# Fitting a helical minibinder to a Ni/Fe hydrogenase

The target is a Ni/Fe hydrogenase from Pseudomonadota, possibly a single domain of it.

Target sequence: MTCNPVVIIGYGNPSRGDDALGPEFLRHLENTREQGVLPPIFDTITDFQLQIEHAVDLQQRQLVLFVDASVSATPPFEFHELTPRRDESYSSHAMTPAAVLEVFTQFNDSPPPPAFLLTIPGKNFELGTKLSQESESYLKSALEHTVTLLRSPNATIWRGLCS

Starting binder, 81 residues: MTEEERRRRRRREYDRQLILLQALLARRARLQAELRDIEDGPDAGSEAARAEAEFIEQVLERIRRKARGVIRKMRELAAQA

The two are predicted to dock like this:
Amino acid sequence: MTCNPVVIIGYGNPSRGDDALGPEFLRHLENTREQGVLPPIFDTITDFQLQIEHAVDLQQRQLVLFVDASVSATPPFEFHELTPRRDESYSSHAMTPAAVLEVFTQFNDSPPPPAFLLTIPGKNFELGTKLSQESESYLKSALEHTVTLLRSPNATIWRGLCS
Amino acid sequence: MTEEERRRRRRREYDRQLILLQALLARRARLQAELRDIEDGPDAGSEAARAEAEFIEQVLERIRRKARGVIRKMRELAAQA
């Protein structure tokens, strides 16, 4: 089974308001792909949170994009390249994307593929709430940015587009 | 590379696969418990509960595929020993 050269991993809890931004981003991106307007070069993965096993999803990839909600992101979104970094705090919560890259490095004895984080501003993460109107606007902007990325799937170009 | 170096590398890779398998199985157990809680909960059958269960099932399917791949790799590494 061959994998596509780009993997896009969106994460968050769909039941907690703006924490649905990652999964919703991936749902919209998949719908856009179904319309035939995107190059068929990427795989999508949606999860509640990042775990050690997501390091497996990075294998044989040329580019990695993580998508998450953030209370601290500057509207309409932030886009940055990641470097591997060990998580220092023990938690029953998710790993960071940088920690997933560190796990990849340790497990494969090689640097990870170039990896980037797209963070979309979120405001309300209360259980049972829906995605806010503000976050829906930011989501649209983030999706348009990602279309640009996928039409130029090159690490040098992606670095030039970082915030 | 010497034969001893190759054996050491295979052992390290096997141990890494074992760590990964343990994490996958622990996560599977937690998500299966969450799914049962939803099915047994006060809002069972609601649109929201069905959507959450469907999302958990998608994640469980990815875990299952990864675990099969990890087990396959571990069997390959053990056979080379």

The target's site combines a strand (Ile45 to Asp47), loops bearing Pro14 and Phe48, and helices bearing Glu53, Asp57 and Phe107. Two binder helices lie against it. All structures and binding effects here are computed, and none has been measured.

Mutations are always in the binder. Each mutant is built on and compared with the baseline, the best design so far.

## Around the target's strand and acidic helix

Ile63→Val is predicted to perform like the baseline. This second-helix position has no steady contact as isoleucine and only grazes target Glu53 as valine. The baseline stays.

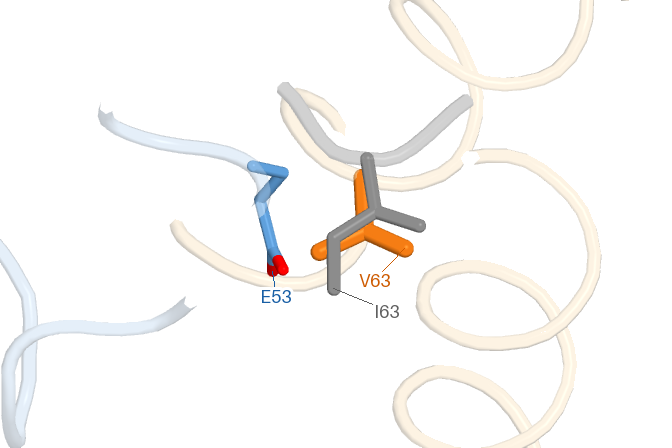
Ile63→Val near target Glu53, with the old side chain gray, the new one orange and target residues blue. Throughout, dashed lines are the polar contacts of just the one model drawn; the text follows the consensus of the predictions, so the two can differ.

Against the baseline, Arg62→Ile is predicted to leave a far poorer binder. The second-helix arginine lies against target Ile45; isoleucine meets target Thr46 instead, and binder Arg16 loses a backbone hydrogen bond to target Gln106. A short, uncharged branch probably substitutes badly for a long cation on this acidic surface.

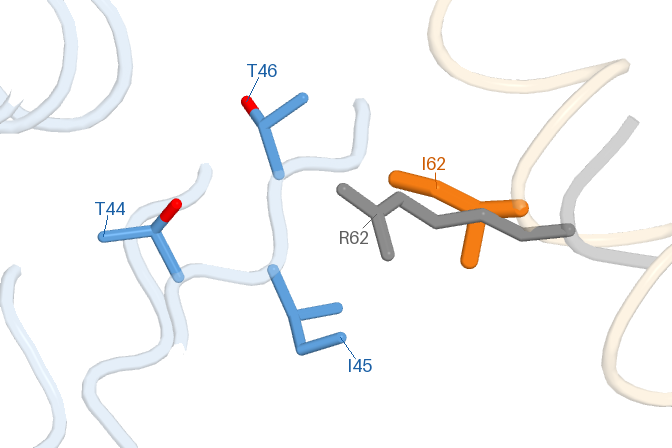
Arg62→Ile beside target Thr44, Ile45 and Thr46.

Under Leu20→Val/Ile63→Leu, modelled binding is much worse. On the first helix, Leu20 touches target Val56 and Phe107, whereas valine touches Val56 and Glu53. Leu63 only brushes target Glu53, and binder Arg62 gains a salt bridge to target Asp47. Losing the aromatic partner may be costly, but neither mutation is isolated.

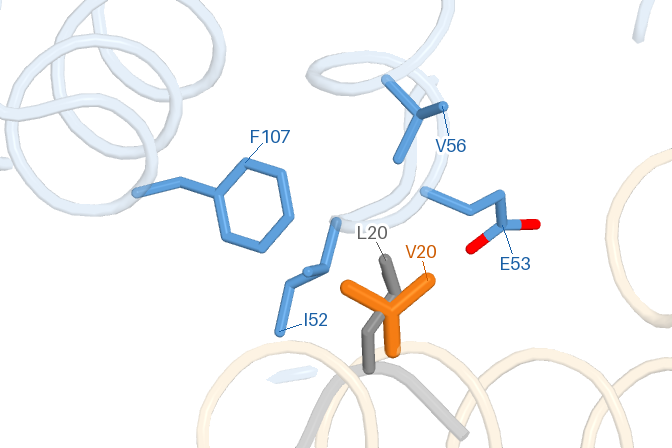
Leu20→Val among target Ile52, Glu53, Val56 and Phe107.

After Lys66→Arg, the binder is expected to hold the target more loosely. This second-helix residue keeps its salt bridge to target Asp57 and trades packing on target Glu53 for a backbone hydrogen bond. Binder Arg62 gains a bridge to target Asp47, while Arg16 loses its bond to target Gln106. Conserving charge is apparently not enough.

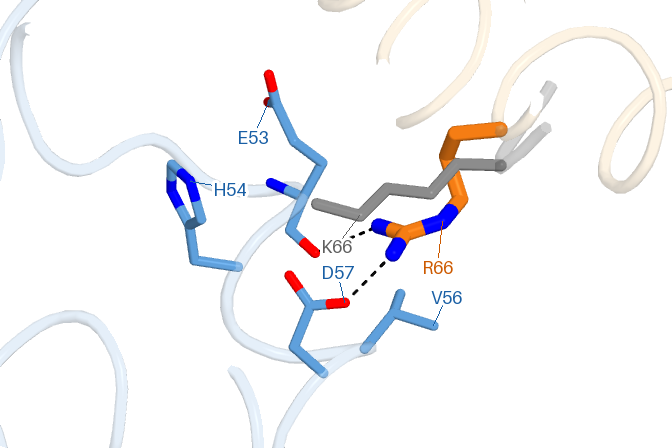
Lys66→Arg beside target Glu53, His54, Val56 and Asp57.

Leu20→Phe/Arg27→Val falls far short of the baseline in prediction, and the binder cannot be placed reliably. First-helix Arg27 normally bridges target Asp47 and Glu53 and rests on Gln51. Valine cannot pair with those acids, though the bulkier Phe20 may also contribute.

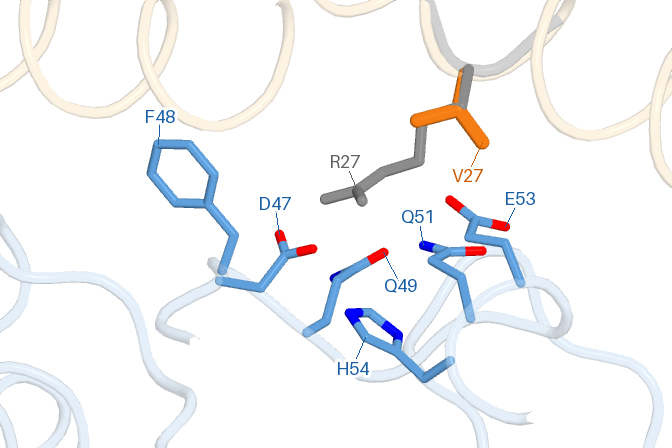
Arg27→Val laid onto the earlier design's pose, near target Asp47, Gln51 and Glu53.

Val59→Lys is predicted to make a far poorer binder, with an uncertain pose. Val59, on the second helix, fits against target Asp47 and Phe48. Despite the neighboring acid, this spot seems to suit a compact hydrophobe better than a long, charged chain.

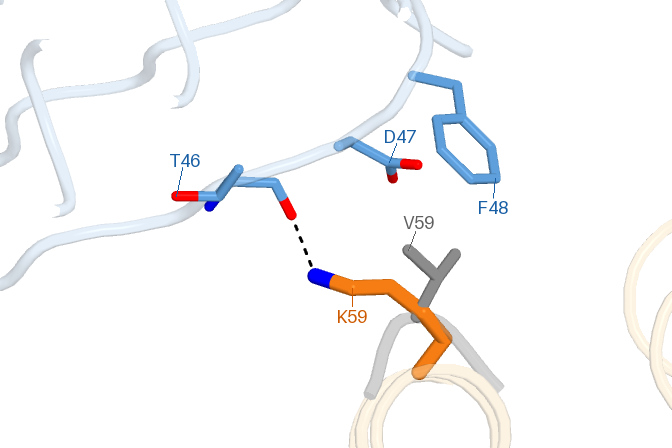
Val59→Lys beside target Thr46, Asp47 and Phe48.

## The margins and the Phe107 patch

Under Glu54→Ser/Gly69→Asn, computed binding is better, and this mutant becomes the baseline. Neither second-helix position touches the target steadily, before or after, so contacts do not explain the gain. Replacing a helical glycine or removing a negative charge might help.

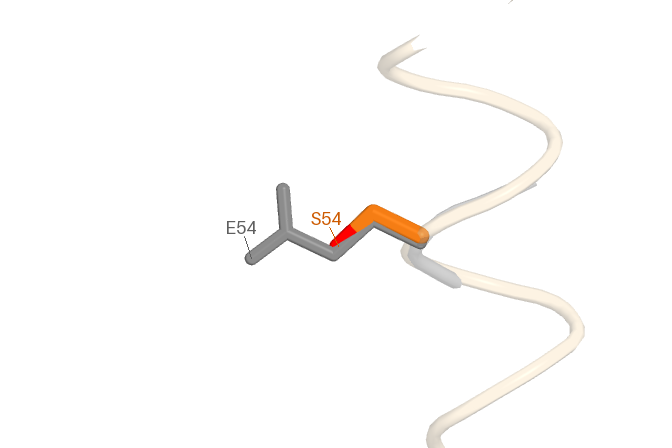
Glu54→Ser, with no target residue close enough to be drawn.

After Arg16→Trp, the predicted hold is tighter, and the mutation is kept. The first-helix arginine touches target Phe107, hydrogen-bonds to the backbone there and pairs with target Asp109. Tryptophan instead spreads over target Val103, Gln106 and Phe107. Binder Arg12 takes over the Asp109 bridge, while binder Gln17 and Leu20 gain contacts with target Phe107 and Ile52, respectively. The broad ring probably covers this hydrophobic patch better, and the ion pair is replaced.

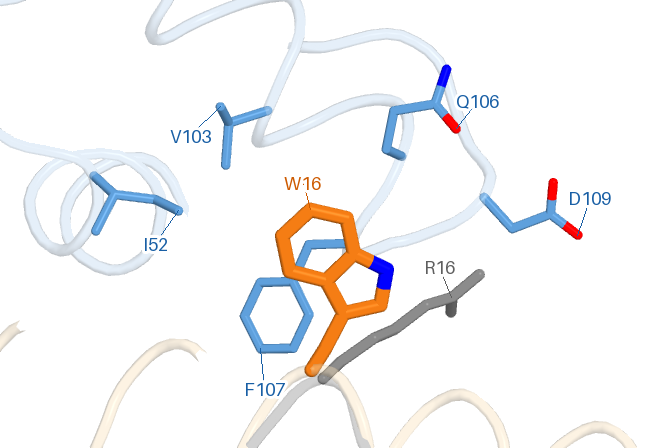
Arg16→Trp among target Ile52, Val103, Gln106, Phe107 and Asp109.

## The acidic center and the Phe48 loop

Arg27→Thr/Arg62→Ala is predicted to underperform the baseline severely, and no dependable pose emerges. In the current baseline, Arg62 lies on target Ile45, hydrogen-bonds to the Thr46 backbone and shares Asp47 with binder Arg27. Removing both arginines presumably leaves that acid without a partner.

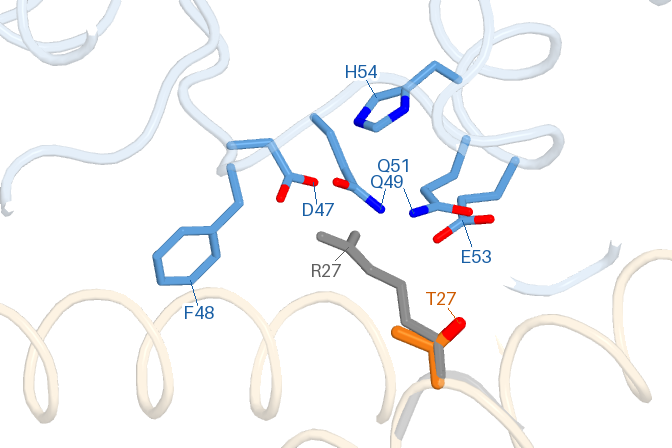
Arg27→Thr laid onto the earlier design's pose, near target Asp47, Gln51 and Glu53.

Glu13→Asp/Ala51→Ile/Lys66→Tyr is predicted to make a better binder, and all three mutations carry forward. First-helix position 13 still has no steady contact. Second-helix Ile51 reaches target Pro14 and Ser15, which alanine does not. Tyr66 packs against target Glu53 and Asp57, replacing the salt bridge to Asp57 with a hydrogen bond. Binder Glu52 and Phe55 gain target Phe48 and Pro23, respectively, while binder Gln17 leaves target Phe107. Wider packing may explain the gain, but no single mutation can be credited.

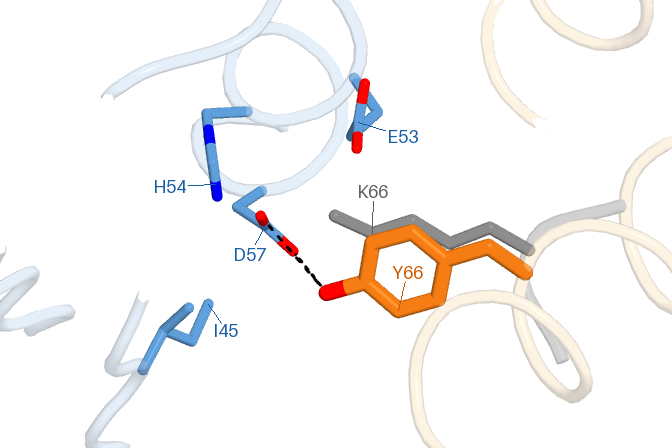
Lys66→Tyr beside target Ile45, Glu53, His54 and Asp57.

Under Arg12→Lys/Glu52→Met/Ile63→Val, predicted binding is essentially unaffected, so the baseline stays. Lys12 preserves the bridge to target Asp109, and Val63 grazes target Glu53. Second-helix Met52 keeps target Phe48 and adds Pro14 and Ser15, but binder Ile51 loses those same two partners. The contacts appear simply to change hands.

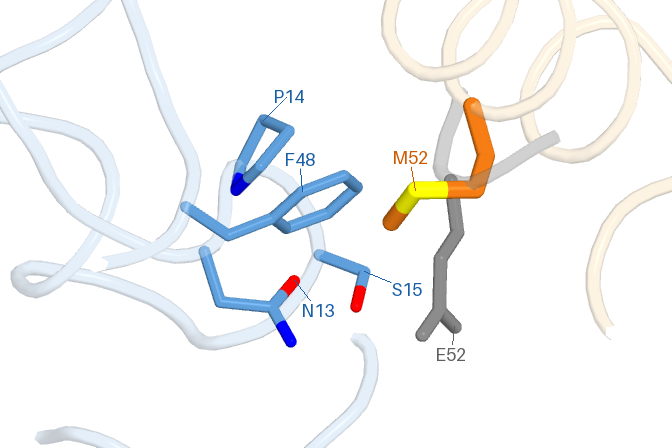
Glu52→Met beside target Asn13, Pro14, Ser15 and Phe48.

After Glu52→Met/Arg62→Gln, the expected hold is far looser and the pose is unreliable. Since Met52 is tolerated in the preceding mutant, suspicion falls on Gln62, which can donate hydrogen bonds but cannot form a salt bridge with target Asp47.

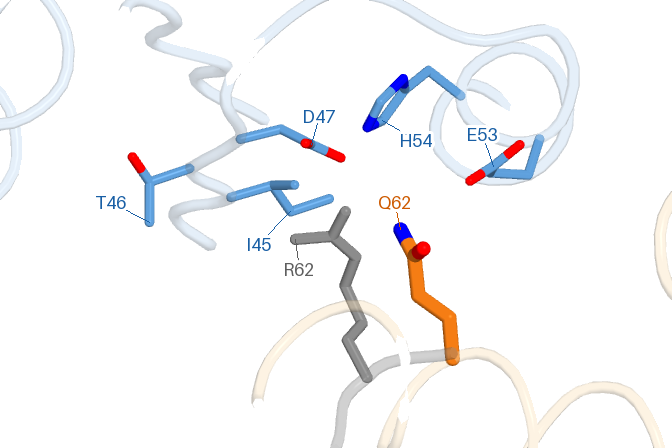
Arg62→Gln laid onto the earlier design's pose, near target Ile45, Thr46 and Asp47.

Gln58→Met is predicted to match the baseline and is not adopted. On the second helix, glutamine skims target Thr46 and methionine settles against it. This added packing seems to be worth little.

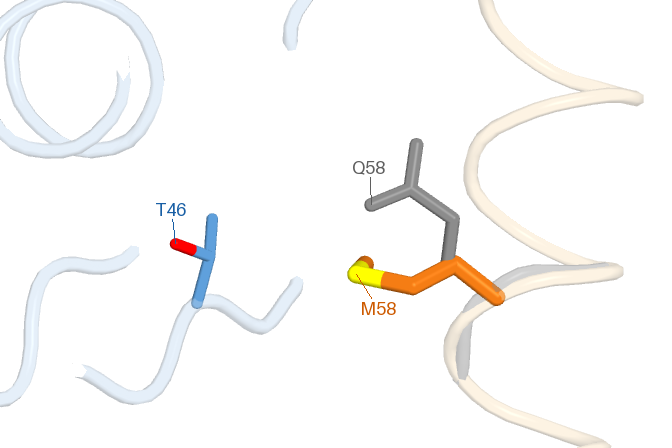
Gln58→Met beside target Thr46.

Arg27→Ile/Glu52→Asp/Arg62→Phe is predicted to give a far poorer binder, whose placement is uncertain. Both cations facing target Asp47 become hydrophobes, and the side chain against target Phe48 is shortened. Lost charge pairing is a plausible cause, though the effects cannot be separated.

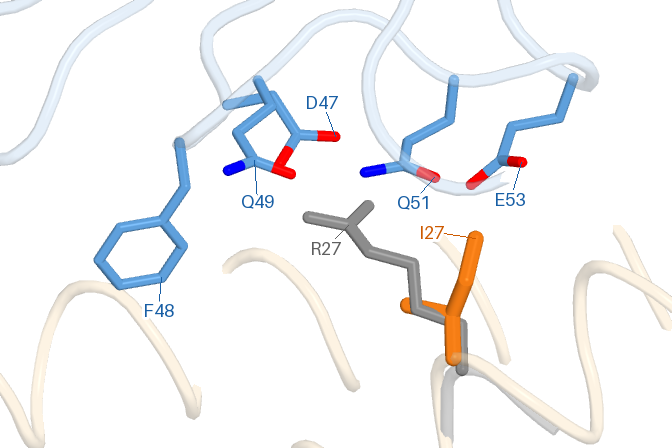
Arg27→Ile laid onto the earlier design's pose, near target Asp47, Gln51 and Glu53.

Under Glu52→Leu, modelled binding is much worse, with no trustworthy pose. Glutamate lies against target Phe48, so leucine might seem a natural fit. The contacts do not explain the loss, although the earlier tolerance of methionine suggests that shape matters more than charge here.

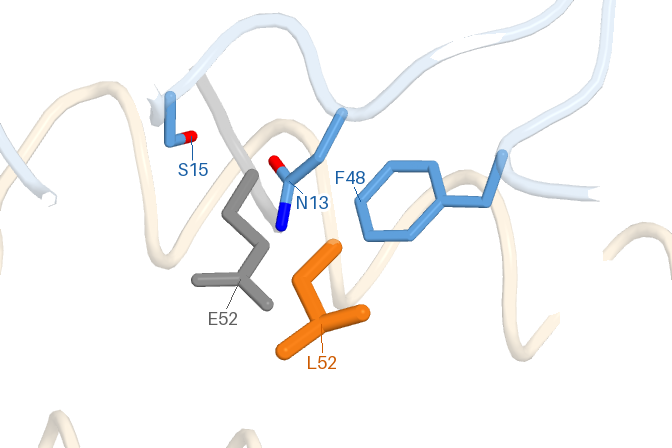
Glu52→Leu beside target Asn13, Ser15 and Phe48.

After Leu24→Glu/Arg62→Leu, the binder is expected to hold far more loosely, and its position is unresolved. First-helix Leu24 rests on target Glu53, so glutamate would set acid against acid. Leu62 also gives up the charge that pairs with target Asp47. Either could account for the decline.

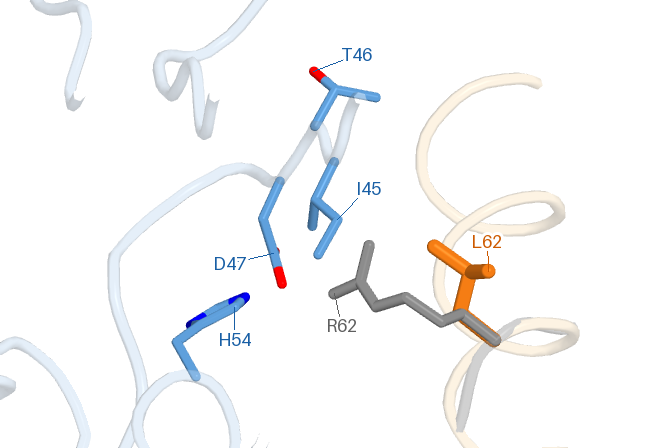
Arg62→Leu laid onto the earlier design's pose, near target Ile45, Thr46 and Asp47.

## Along the binder's first helix

Trp16→Phe/Leu24→Phe/Glu52→Arg falls far below the baseline in prediction. Phe16 retains tryptophan's current target partners, Ile52, Val103 and Phe107, and adds Val56. Phe24 still meets target Glu53, and binder Arg12 gains target Phe107. However, Arg52 leaves target Phe48 and only brushes Asn13 and Ser15, while binder Ile51 loses target Pro14 and Ser15. Poorer packing on these loops may be responsible, though no mutation is isolated.

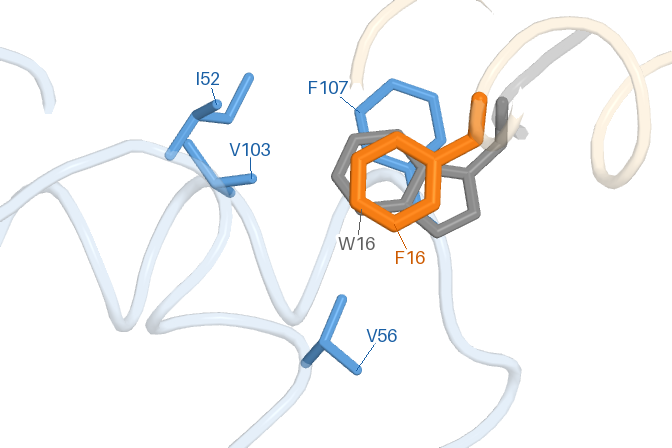
Trp16→Phe among target Ile52, Val56, Val103 and Phe107.

Against the baseline, Arg12→Lys is predicted to leave binding about the same, and it is not kept. Lysine maintains the salt bridge to target Asp109 and adds a hydrogen bond to the target's Gln106 backbone. Either cation appears to serve.

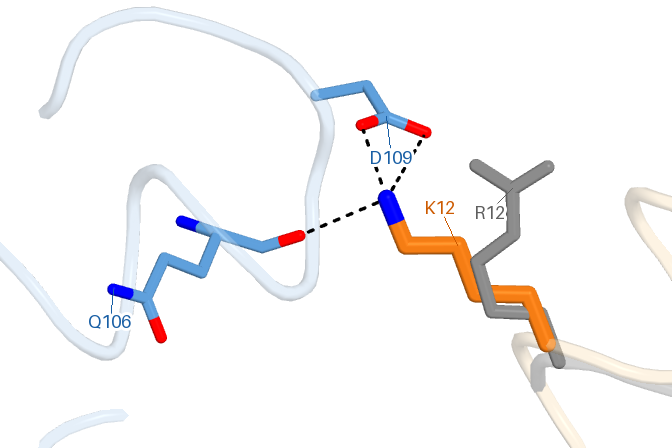
Arg12→Lys beside target Gln106 and Asp109.

## The assembled interface

The best design carries Glu13→Asp/Arg16→Trp/Ala51→Ile/Glu54→Ser/Lys66→Tyr/Gly69→Asn. It is predicted to bind far better than the starting design, with a confidently modelled interface.

Final sequence: MTEEERRRRRRRDYDWQLILLQALLARRARLQAELRDIEDGPDAGSEAARIEASFIEQVLERIRRYARNVIRKMRELAAQA

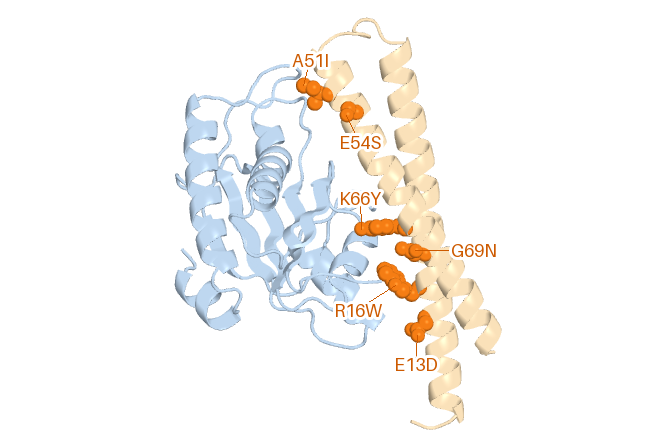
The whole final complex, with the target pale blue, the binder pale orange and side chains that differ from the start as orange spheres.

The predictions favor arginines at binder positions 27 and 62, facing target Asp47 and, for Arg27, Glu53. Every mutant replacing either fares far worse, although only Arg62 is changed alone. At the target's Ile52, Val103 and Phe107 patch, they favor tryptophan at binder position 16, with arginine or lysine at 12 to meet target Asp109.

Around target Phe48, the favored arrangement is compact Val59 alongside binder Phe55 and Ile56, both untested, with glutamate or possibly methionine at 52. Binder Leu20 and Leu24 rest on target Glu53, Ile51 covers target Pro14 and Ser15, and Tyr66 meets target Asp57, though support for these choices comes only from combined mutations.

The predictions argue against lysine at binder position 59, leucine at 52, arginine in place of lysine at 66, and uncharged side chains opposite the acidic center. The changes tried at binder positions 58 and 63 offer no clear advantage.